# Binder mutations on the cellulose binding domain-containing protein of *Micromonospora zamorensis*

Target sequence: MQARDEAGHLSQLSAPITVTTLPPPPSCAVRSVVRQWPDGFVAHLVVENTGSTAVDGWTMTWRFWAGQQVQGIWGAKTVDRLNNSYLRVGNTSRNAVIPPGGTVSLGLVATGTQLPEEITLNGGLCTVADE

Starting nanobody, the first incumbent: QVQLQESGGGLVQAGGSLRLSCAASGNLFFIVLIGWYRQAPGKERELVAGIILDGSTTYADSVKGRFTISRDNAKNTVYLQMNSLKPEDTAVYYCAVLKVPSEDDPRFLDYWGQGTQVTVSS

Predicted structure:
């Protein structure tokens, strides 16, 4: 006994299914003001949430070589170093929330010649603002 | 507002010593760096020695081992002890303060004294 399938066709392999399940990385822009001397610098960063959703709790990373030392930090707390090539910092108790279009200010004094570059906000690479 | 008053410059023979003083007054909160810059004729102003906000010190390579920066917090005065002076140390020496007005203000504010001449003869 043989069951007859409907119409004798293989089922059509379906139309594509699109699933969007991951939130996008935060969008951000950064502006910095820097003063350098031969073995160190001070930098003050203004980081804007350019996305449409609030950031609630943040870390940032930027270029920071293994031989550099943080001599002072404000607007953030040091967390750790990544791959001997990046510094990771986190929000303070006062500035964990960055609304859409909002900014957070932070800065550091550090040794060495590598300035804060390739700044990320919660893993999203920030664009560099010219102003 | 920060006012800076330098003293202690002058003429000295090579190998000699001078001590510069900088009295600071006004709003002295949130100082990132206080110290000494110098500018020789035809050269850019350069940091000679500074005290960083964590209390550590920094020196230009050309003065390490010869110059010592120190601070008297009771007098709000910063000193530069300059030993083993060389003709190449001849410059106008400026006391300078670099500060942030508050933790949330991204501006740096630079304050400078009027400068004091140091001349080292050979």
């Amino acid at each position: 006994m043989q069951a007859r399938d409907e119409a004798g066709h293989l089922s059509q392999l379906s139309a594509p299914i699109t699933v969007t399940t991951l939130p996008p990385p935060p969008s951000c822009a950064v502006r910095s003001v820097v003063r350098q001397w031969p073995d160190g610098f001070v930098a003050h960063l203004v980081v804007e949430n350019t996305g449409s959703t609030a950031v609630d709790g943040w870390t940032m990373t930027w270029r920071f070589w293994a031989g550099q030392q943080v001599q002072g930090i404000w607007g953030a707390k040091t967390v750790d170093r990544l791959n001997n090539s990046y510094l990771r910092v986190g929000n303070t108790s006062r500035n964990a929330v960055i609304p859409p279009g909002g900014t957070v200010s932070l800065g550091l004094v550090a040794t060495g010649t590598q300035l804060p570059e390739e700044i990320t906000l919660n893993g999203g690479l920030c664009t560099v603002a010219d102003e | 507002q920060v006012q800076l008053q330098e003293s202690g410059g002058g003429l000295v023979q090579a190998g000699g010593s001078l001590r510069l003083s900088c009295a600071a007054s006004g709003n002295l909160f949130f100082i990132v760096l206080i110290g000494w810059y110098r500018q020789a004729p035809g050269k850019e102003r350069e940091l000679v020695a500074g005290i960083i906000l964590d209390g550590s010190t920094t020196y230009a390579d050309s003065v390490k081992g010869r110059f010592t920066i120190s601070r008297d917090n009771a007098k709000n005065t910063v000193y530069l002890q300059m030993n083993s002076l060389k003709p190449e140390d001849t410059a106008v020496y400026y006391c300078a303060v670099l500060k942030v007005p508050s933790e949330d203000d991204p501006r740096f504010l630079d304050y400078w004294g009027q400068g004091t001449q140091v001349t080292v003869s050979s």

Everything here, structures and effects alike, is computed by a structure prediction model; nobody has measured binding. Residues are numbered sequentially along each chain.

## 1. Mutant at positions 52, 54 and 108

What happens when the binder takes I to P at position 52 and D to N at 54, both in CDR2, with F to L at 108 in CDR3?

Predicted affinity decreases sharply, and the starting design remains the incumbent. In it, I52 touches target W37, Q71 and V109, D54 lies against Q71, and F108 covers V33, R35, V42, A43 and H44. The mutant has no reliable predicted pose. Proline's rigidity may disturb CDR2, but the three mutations cannot be separated.

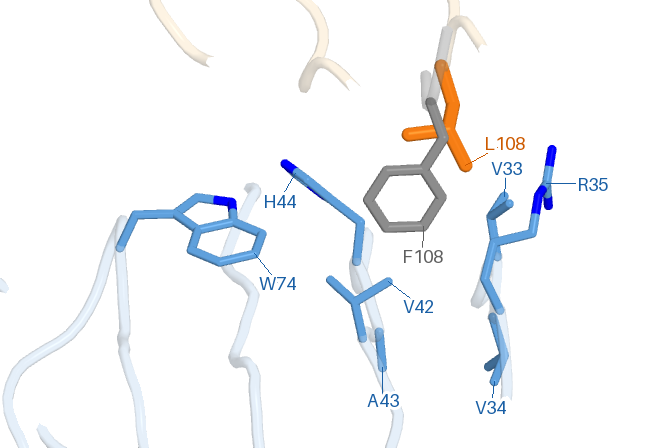
F to L at position 108, laid onto the earlier pose, near target V33, R35, V42 and H44 (old side chain gray, new one orange, target residues blue). In every panel, a dashed line is a polar contact in that particular model; the description keeps to bonds found in a majority of the models.

## 2. Mutant at positions 33, 56 and 108

How does the incumbent respond to L to I at position 33 in CDR1, S to I at 56 in CDR2 and F to K at 108 in CDR3?

The combination is predicted to be strongly deleterious, so the incumbent stays. L33 sits on target W37, S56 hydrogen-bonds to Q71, and F108 fills its patch around V33 and V42. None of these contacts can be placed with confidence in the mutant. A likely contributor is K108, which puts a positive charge among hydrophobic residues and near R35.

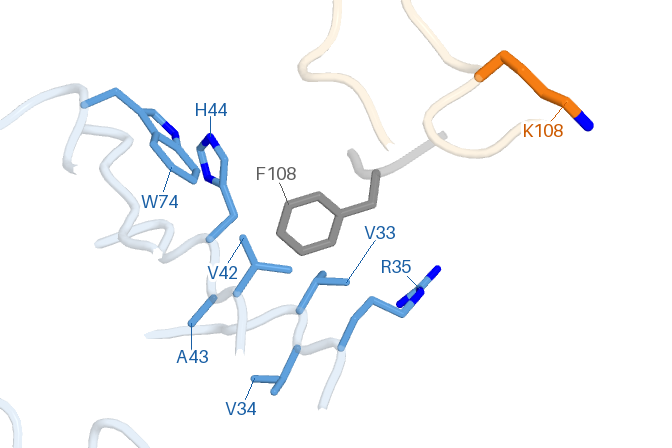
F to K at position 108, laid onto the earlier pose, near target V33, R35, V42 and H44.

## 3. Mutant at positions 52, 98 and 103

Can the binder accept I to M at position 52 in CDR2 along with L to D at 98 and E to I at 103, both in CDR3?

It is predicted to lose much of its binding, and the incumbent is unchanged. I52 contacts target W37, Q71 and V109; L98 rests on R35; E103 only grazes H44, W74 and R94. The model settles on no trustworthy pose for the mutant. D98 could in principle attract R35, so charge alone does not explain the loss.

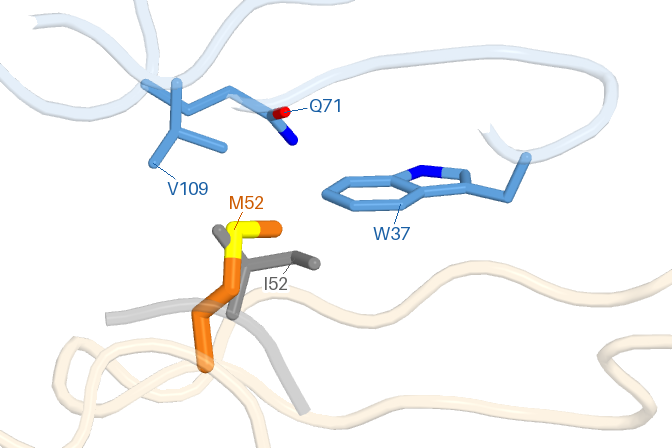
I to M at position 52, laid onto the earlier pose, near target W37, Q71 and V109.

## 4. Mutant at positions 29, 53 and 108

What follows from F to S at position 29 in CDR1, L to I at 53 in CDR2 and F to L at 108 in CDR3?

Predicted affinity increases plainly, and all three mutations carry forward in a new incumbent. Position 29 has no steady target contact before or after. At 53, contact with target G72, W74 and V109 shrinks to V109 alone. L108 keeps V33, V42 and H44, adds V34, and gives up R35 and A43. I52 also loses V109. With fewer contacts overall, the interface does not explain the gain.

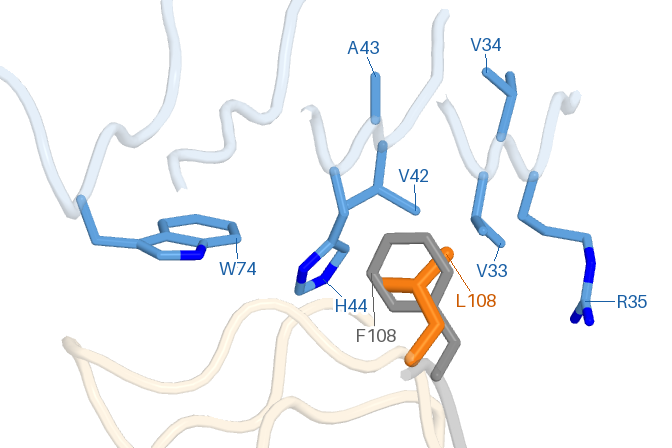
F to L at position 108, near target V33, R35, V42 and H44.

## 5. Mutant at positions 52, 54 and 56

Three CDR2 mutations come next: I to Q at position 52, D to S at 54 and S to I at 56. Does added polarity at 52 and 54 help?

No: the mutant is predicted to bind far more weakly, and the incumbent holds. Q52 still lies on target W37 and hydrogen-bonds to W37 and D39, while S54 hydrogen-bonds to Q71. I56, however, loses the hydrogen bond S56 made to Q71. New polar contacts evidently do not compensate, perhaps because Q52 replaces a hydrophobic side chain beside an aromatic one.

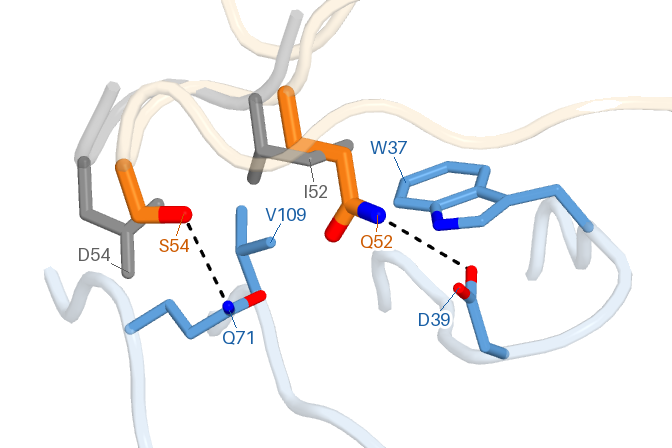
I to Q at position 52 and D to S at 54, near target W37, D39, Q71 and V109.

## 6. Mutant at positions 53, 56 and 98

What if CDR2 receives I to R at position 53 and S to Y at 56, while CDR3 receives L to I at 98?

Binding is predicted to weaken greatly; the incumbent stays. I53 packs against target V109, whereas R53 only skims Q71 and W74. Y56 swaps a hydrogen bond to Q71 for packing on it, and I98 keeps its contact with R35. The long, charged R53 is a plausible culprit, since it replaces a compact hydrophobic residue.

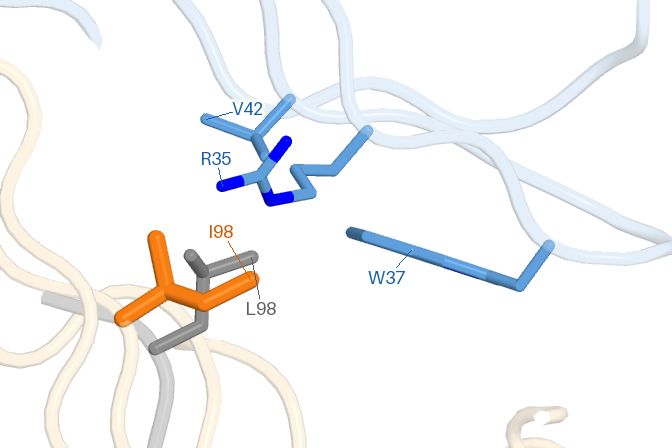
L to I at position 98, near target R35, W37 and V42.

## 7. Mutant at positions 53, 56 and 98

The same positions can be changed differently: I to P at 53, S to D at 56 and L to V at 98. Is this set easier to accept?

It is predicted to be severely deleterious, leaving the incumbent in place. I53's contact with target V109, S56's hydrogen bond to Q71 and L98's packing on R35 all lack a confident counterpart in the mutant. Proline may restrict the CDR2 backbone, though the contacts cannot assign blame.

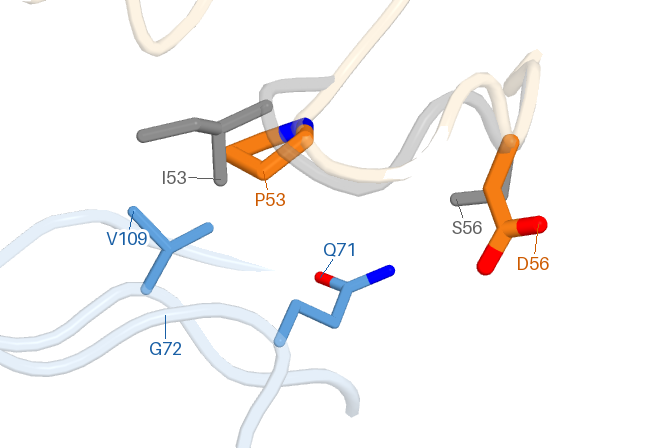
I to P at position 53 and S to D at 56, laid onto the earlier pose, near target Q71, G72 and V109.

## 8. Mutant at positions 56, 107 and 110

How does S to R at position 56 in CDR2 fare with R to N at 107 and D to E at 110, both in CDR3?

Predicted affinity decreases, though less drastically than in the mutant before, and the incumbent remains. E110 preserves the salt bridge to target R35, as its matching charge would suggest, and N107 gains packing on H44. R56 loses the hydrogen bond to Q71 and merely brushes Q69, Q71 and T111. L98 also leaves R35, and L108 leaves V33. These losses fit the result without isolating its cause.

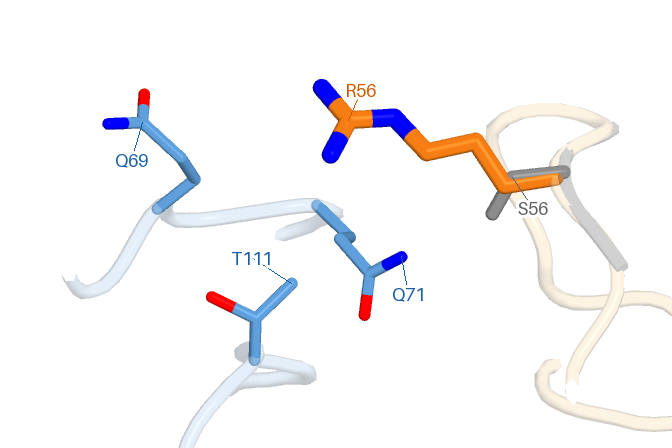
S to R at position 56, near target Q69, Q71 and T111.

## 9. Mutant at positions 33, 53 and 98

Could polar side chains serve at three hydrophobic positions: L to K at 33 in CDR1, I to E at 53 in CDR2 and L to Q at 98 in CDR3?

The mutant is predicted to bind far worse, and the incumbent is kept. L33 packs on target W37, I53 on V109 and L98 on R35; the mutant offers no dependable pose to replace these contacts. Losing three hydrophobic side chains at once, two of them to charged ones, probably costs too much.

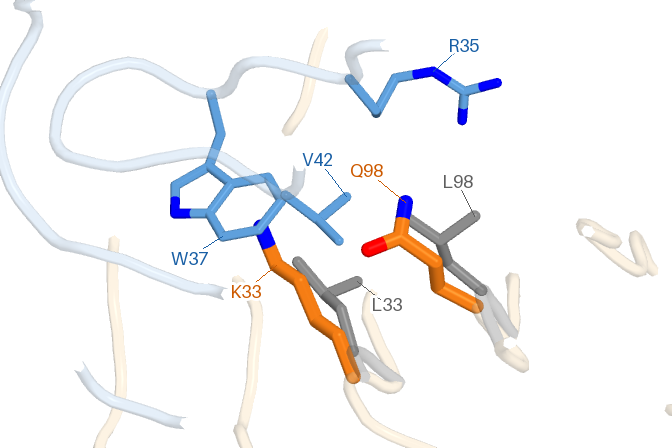
L to K at position 33 and L to Q at 98, laid onto the earlier pose, near target R35, W37 and V42.

## 10. Mutant at position 101

What can a single mutation, P to L at position 101 in CDR3, do from a place with no steady target contact?

It is predicted to strengthen binding, and L101 enters the incumbent. L101 makes no steady target contact either, but the pose shifts. Framework Y37 now packs on target W37 and framework E44 on P38; I52 exchanges W37 for G72, while V32 leaves V42 and V109. The benefit is therefore indirect, possibly through the loop's shape once proline is gone.

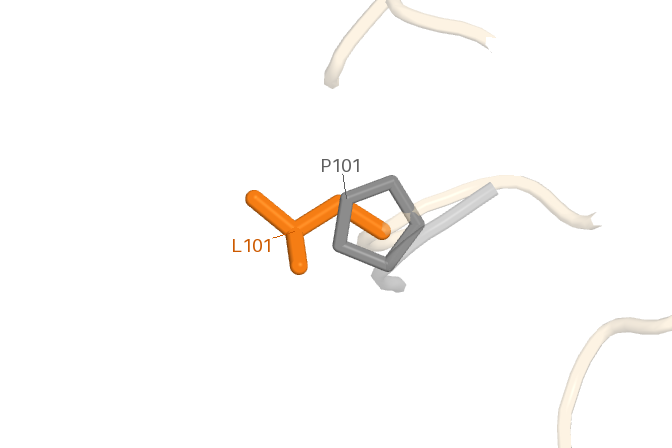
P to L at position 101, with the old binder laid onto the new pose and no target residue close enough to be drawn.

## 11. Mutant at position 108

Does CDR3 accept L to D at position 108, with nothing else changed?

Predicted affinity falls steeply, and the incumbent keeps L108. That leucine packs on target V33, R35 and H44, and its backbone hydrogen-bonds to R35. With D108 the pose is no longer reliable. Nearby R35 might have welcomed an acid, yet the loss of a hydrophobic side chain beside V33 appears to matter more.

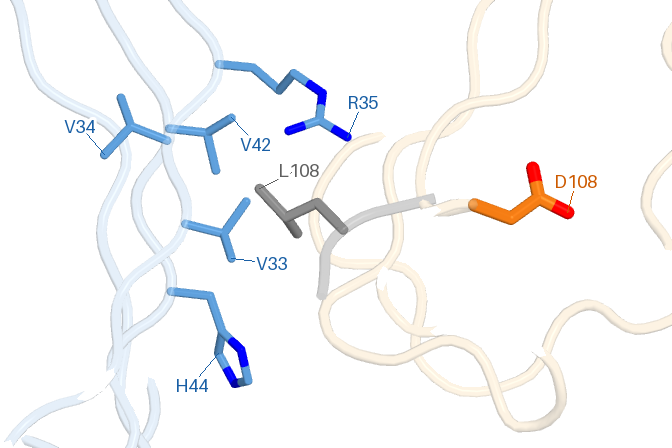
L to D at position 108, laid onto the earlier pose, near target V33, R35, V42 and H44.

## 12. Mutant at positions 53, 56 and 103

What is the effect of I to T at position 53 and S to H at 56 in CDR2, together with E to Q at 103 in CDR3?

The set is predicted to be neutral, so the incumbent is retained. T53 still packs on target W74, and H56, like S56, only brushes Q71. The backbone at 103 trades a hydrogen bond to S105 for one with the backbone of G75. The pose shifts too: V32 regains V42 and V109, while Y37 loses W37. Gains and losses seem to offset each other.

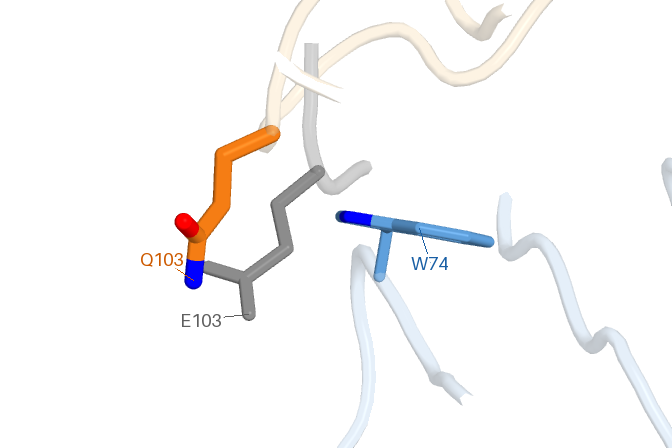
E to Q at position 103, with the old binder laid onto the new pose, near target W74.

## 13. Mutant at positions 54, 105 and 108

What becomes of the interface after D to H at position 54 in CDR2, with D to S at 105 and L to G at 108 in CDR3?

The change is predicted to be highly deleterious, and the incumbent stands. D54 packs on target G72 and I73 and hydrogen-bonds to the backbone of I73; D105 hydrogen-bonds to H44 through its own backbone. No confident pose retains these contacts or those of L108. G108 has no side chain to cover V33, a probable part of the loss.

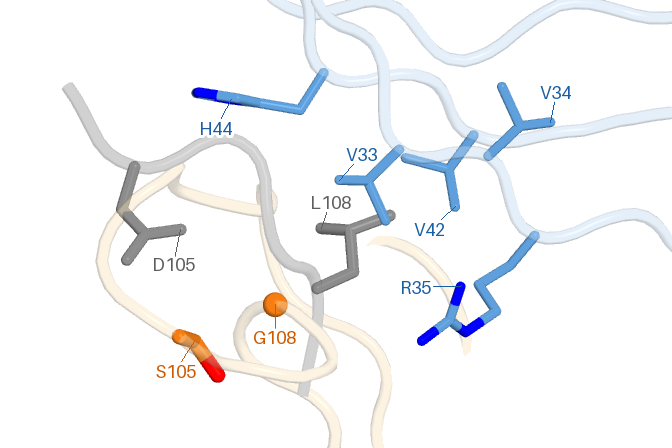
D to S at position 105 and L to G at 108, near target V33, R35, V42 and H44.

## 14. Mutant at positions 56, 103 and 104

How does the incumbent respond to S to N at position 56 in CDR2, E to P at 103 and D to R at 104, the last two in CDR3?

Predicted affinity increases, and all three mutations join the incumbent. N56 stays at the margin of target Q71 and G72. P103 keeps the hydrogen bond to S105, which comes from the backbone and does not need the glutamate side chain. R104 remains lightly placed by V46 and T103 but moves off R31. Such small changes do not explain the improvement.

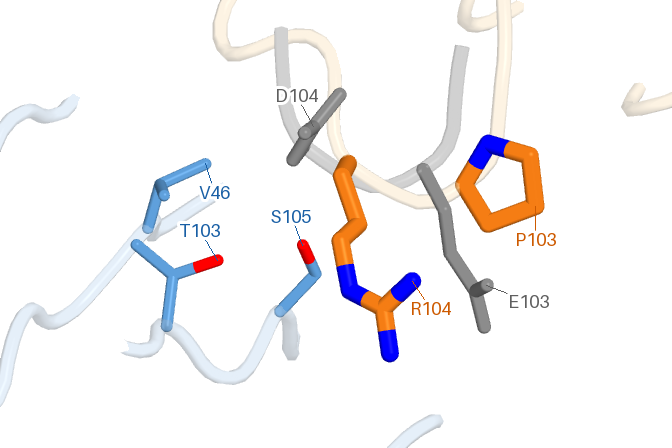
E to P at position 103 and D to R at 104, near target V46, T103 and S105.

## 15. Mutant at positions 52, 53 and 105

Can hydrophobic side chains of other sizes work here: I to V at position 52, I to F at 53, and L in place of D at 105?

Binding is predicted to weaken severely, and the incumbent remains. V52 keeps target W74 and V109 but loses Q71 and G72, as its smaller size might suggest. F53 still packs on W74. The backbone hydrogen bond from 105 to H44 disappears, as does D54's bond to the backbone of I73. Which mutation does the damage is unresolved.

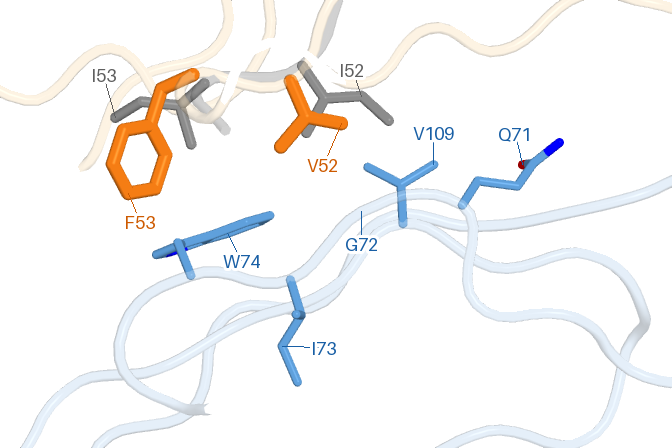
I to V at position 52 and I to F at 53, near target Q71, G72, W74 and V109.

## 16. Mutant at position 57

What does T to I at position 57, on the edge of CDR2, change?

Almost nothing: it is predicted to be neutral, and the incumbent keeps T57. The threonine only grazes target Q71, and I57 has no steady contact. L108 loses its packing on H44, apparently at little cost.

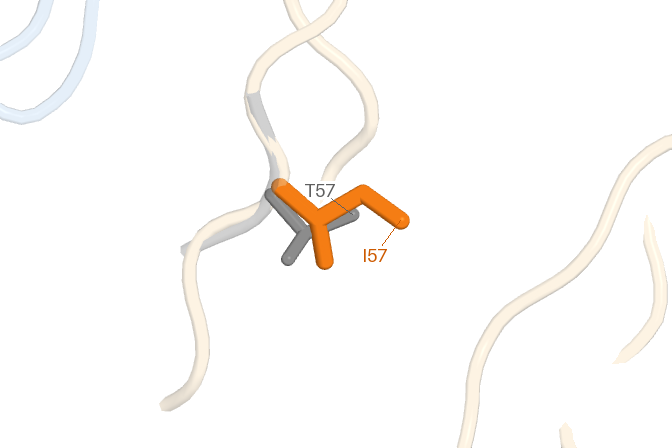
T to I at position 57, with no target residue close enough to be drawn.

## 17. Mutant at positions 52, 54 and 56

Is CDR2 still workable after I to P at position 52, D to G at 54 and N to S at 56?

The mutant is predicted to bind much more weakly, so the incumbent survives. P52 holds target G72 and V109 but drops Q71 and W74. G54, lacking a side chain, cannot make D54's hydrogen bond to the backbone of I73. S56 still grazes Q71, and E46 leaves P38. The losses at 52 and 54 are the likelier causes, but they occur together.

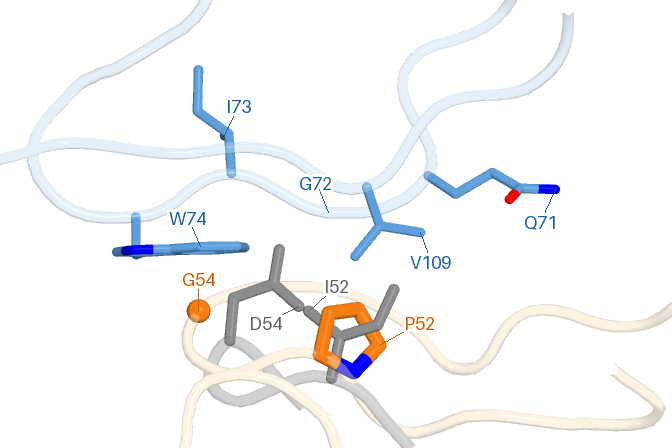
I to P at position 52 and D to G at 54, near target Q71, G72, I73 and V109.

## 18. Mutant at position 54

What does D to I at position 54 do on its own?

It is predicted to be deleterious, though not drastically so, and the incumbent is unchanged. I54 packs on target Q71 but loses G72, I73 and the hydrogen bond to I73's backbone, which a hydrocarbon side chain cannot make. The pose also shifts: Y37 leaves W37 and E46 leaves P38, while I52 returns to W37.

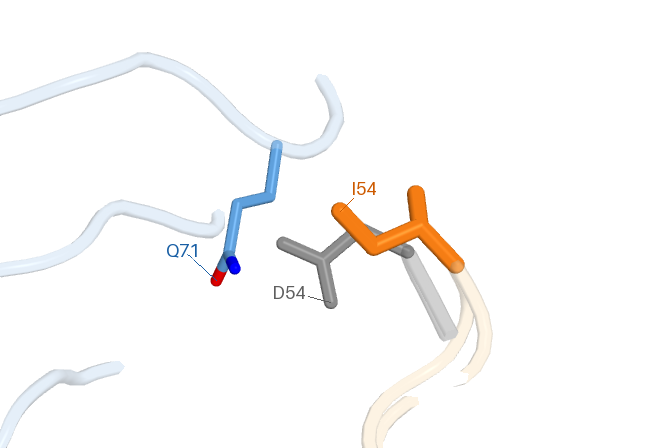
D to I at position 54, with the old binder laid onto the new pose, near target Q71.

## What this target wants from a binder

The overall best design is the incumbent formed at mutant 14, with S29, I53, N56, L101, P103, R104 and L108. Its predicted affinity is far better than the starting design's.

Final sequence: QVQLQESGGGLVQAGGSLRLSCAASGNLSFIVLIGWYRQAPGKERELVAGIIIDGNTTYADSVKGRFTISRDNAKNTVYLQMNSLKPEDTAVYYCAVLKVLSPRDPRLLDYWGQGTQVTVSS

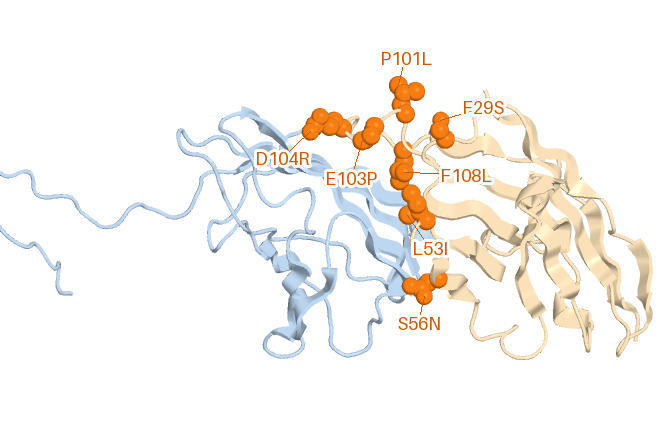
The whole final complex, with the target pale blue, the binder pale orange and the side chains that differ from the start as orange spheres.

The predictions favor a hydrophobic core in the binder set against the target's strands. L33, Y37 and L47 meet W37, while I52 spans Q71, G72, W74 and V109. Every replacement of I52 (P, M, Q or V) appears in a strongly weakened mutant, always with other mutations, so keeping isoleucine is prudent rather than proven. L108 deserves more confidence: D alone is severely deleterious there, and the site beside V33 and R35 favors a hydrophobic side chain.

Polar groups matter at particular points. D54 suits the backbone of I73, and isoleucine alone weakens predicted binding. D110 pairs with R35; glutamate keeps that salt bridge, but its own effect was not isolated. The backbones of P103, D105 and L108 also hydrogen-bond to the target, so CDR3's shape matters as well as its side chains.

Position 53 is more permissive: threonine appears in a neutral mutant, whereas R, P, E and F appear only in poor ones. Position 56 accepts N or H in some combinations, and T57 can become I with little effect. L101 shows that a residue without target contact can still help.

What to avoid, then, is an acid at 108, loss of D54's polar group and, more tentatively, proline or polar side chains at 52 and charged ones at 33 or 53.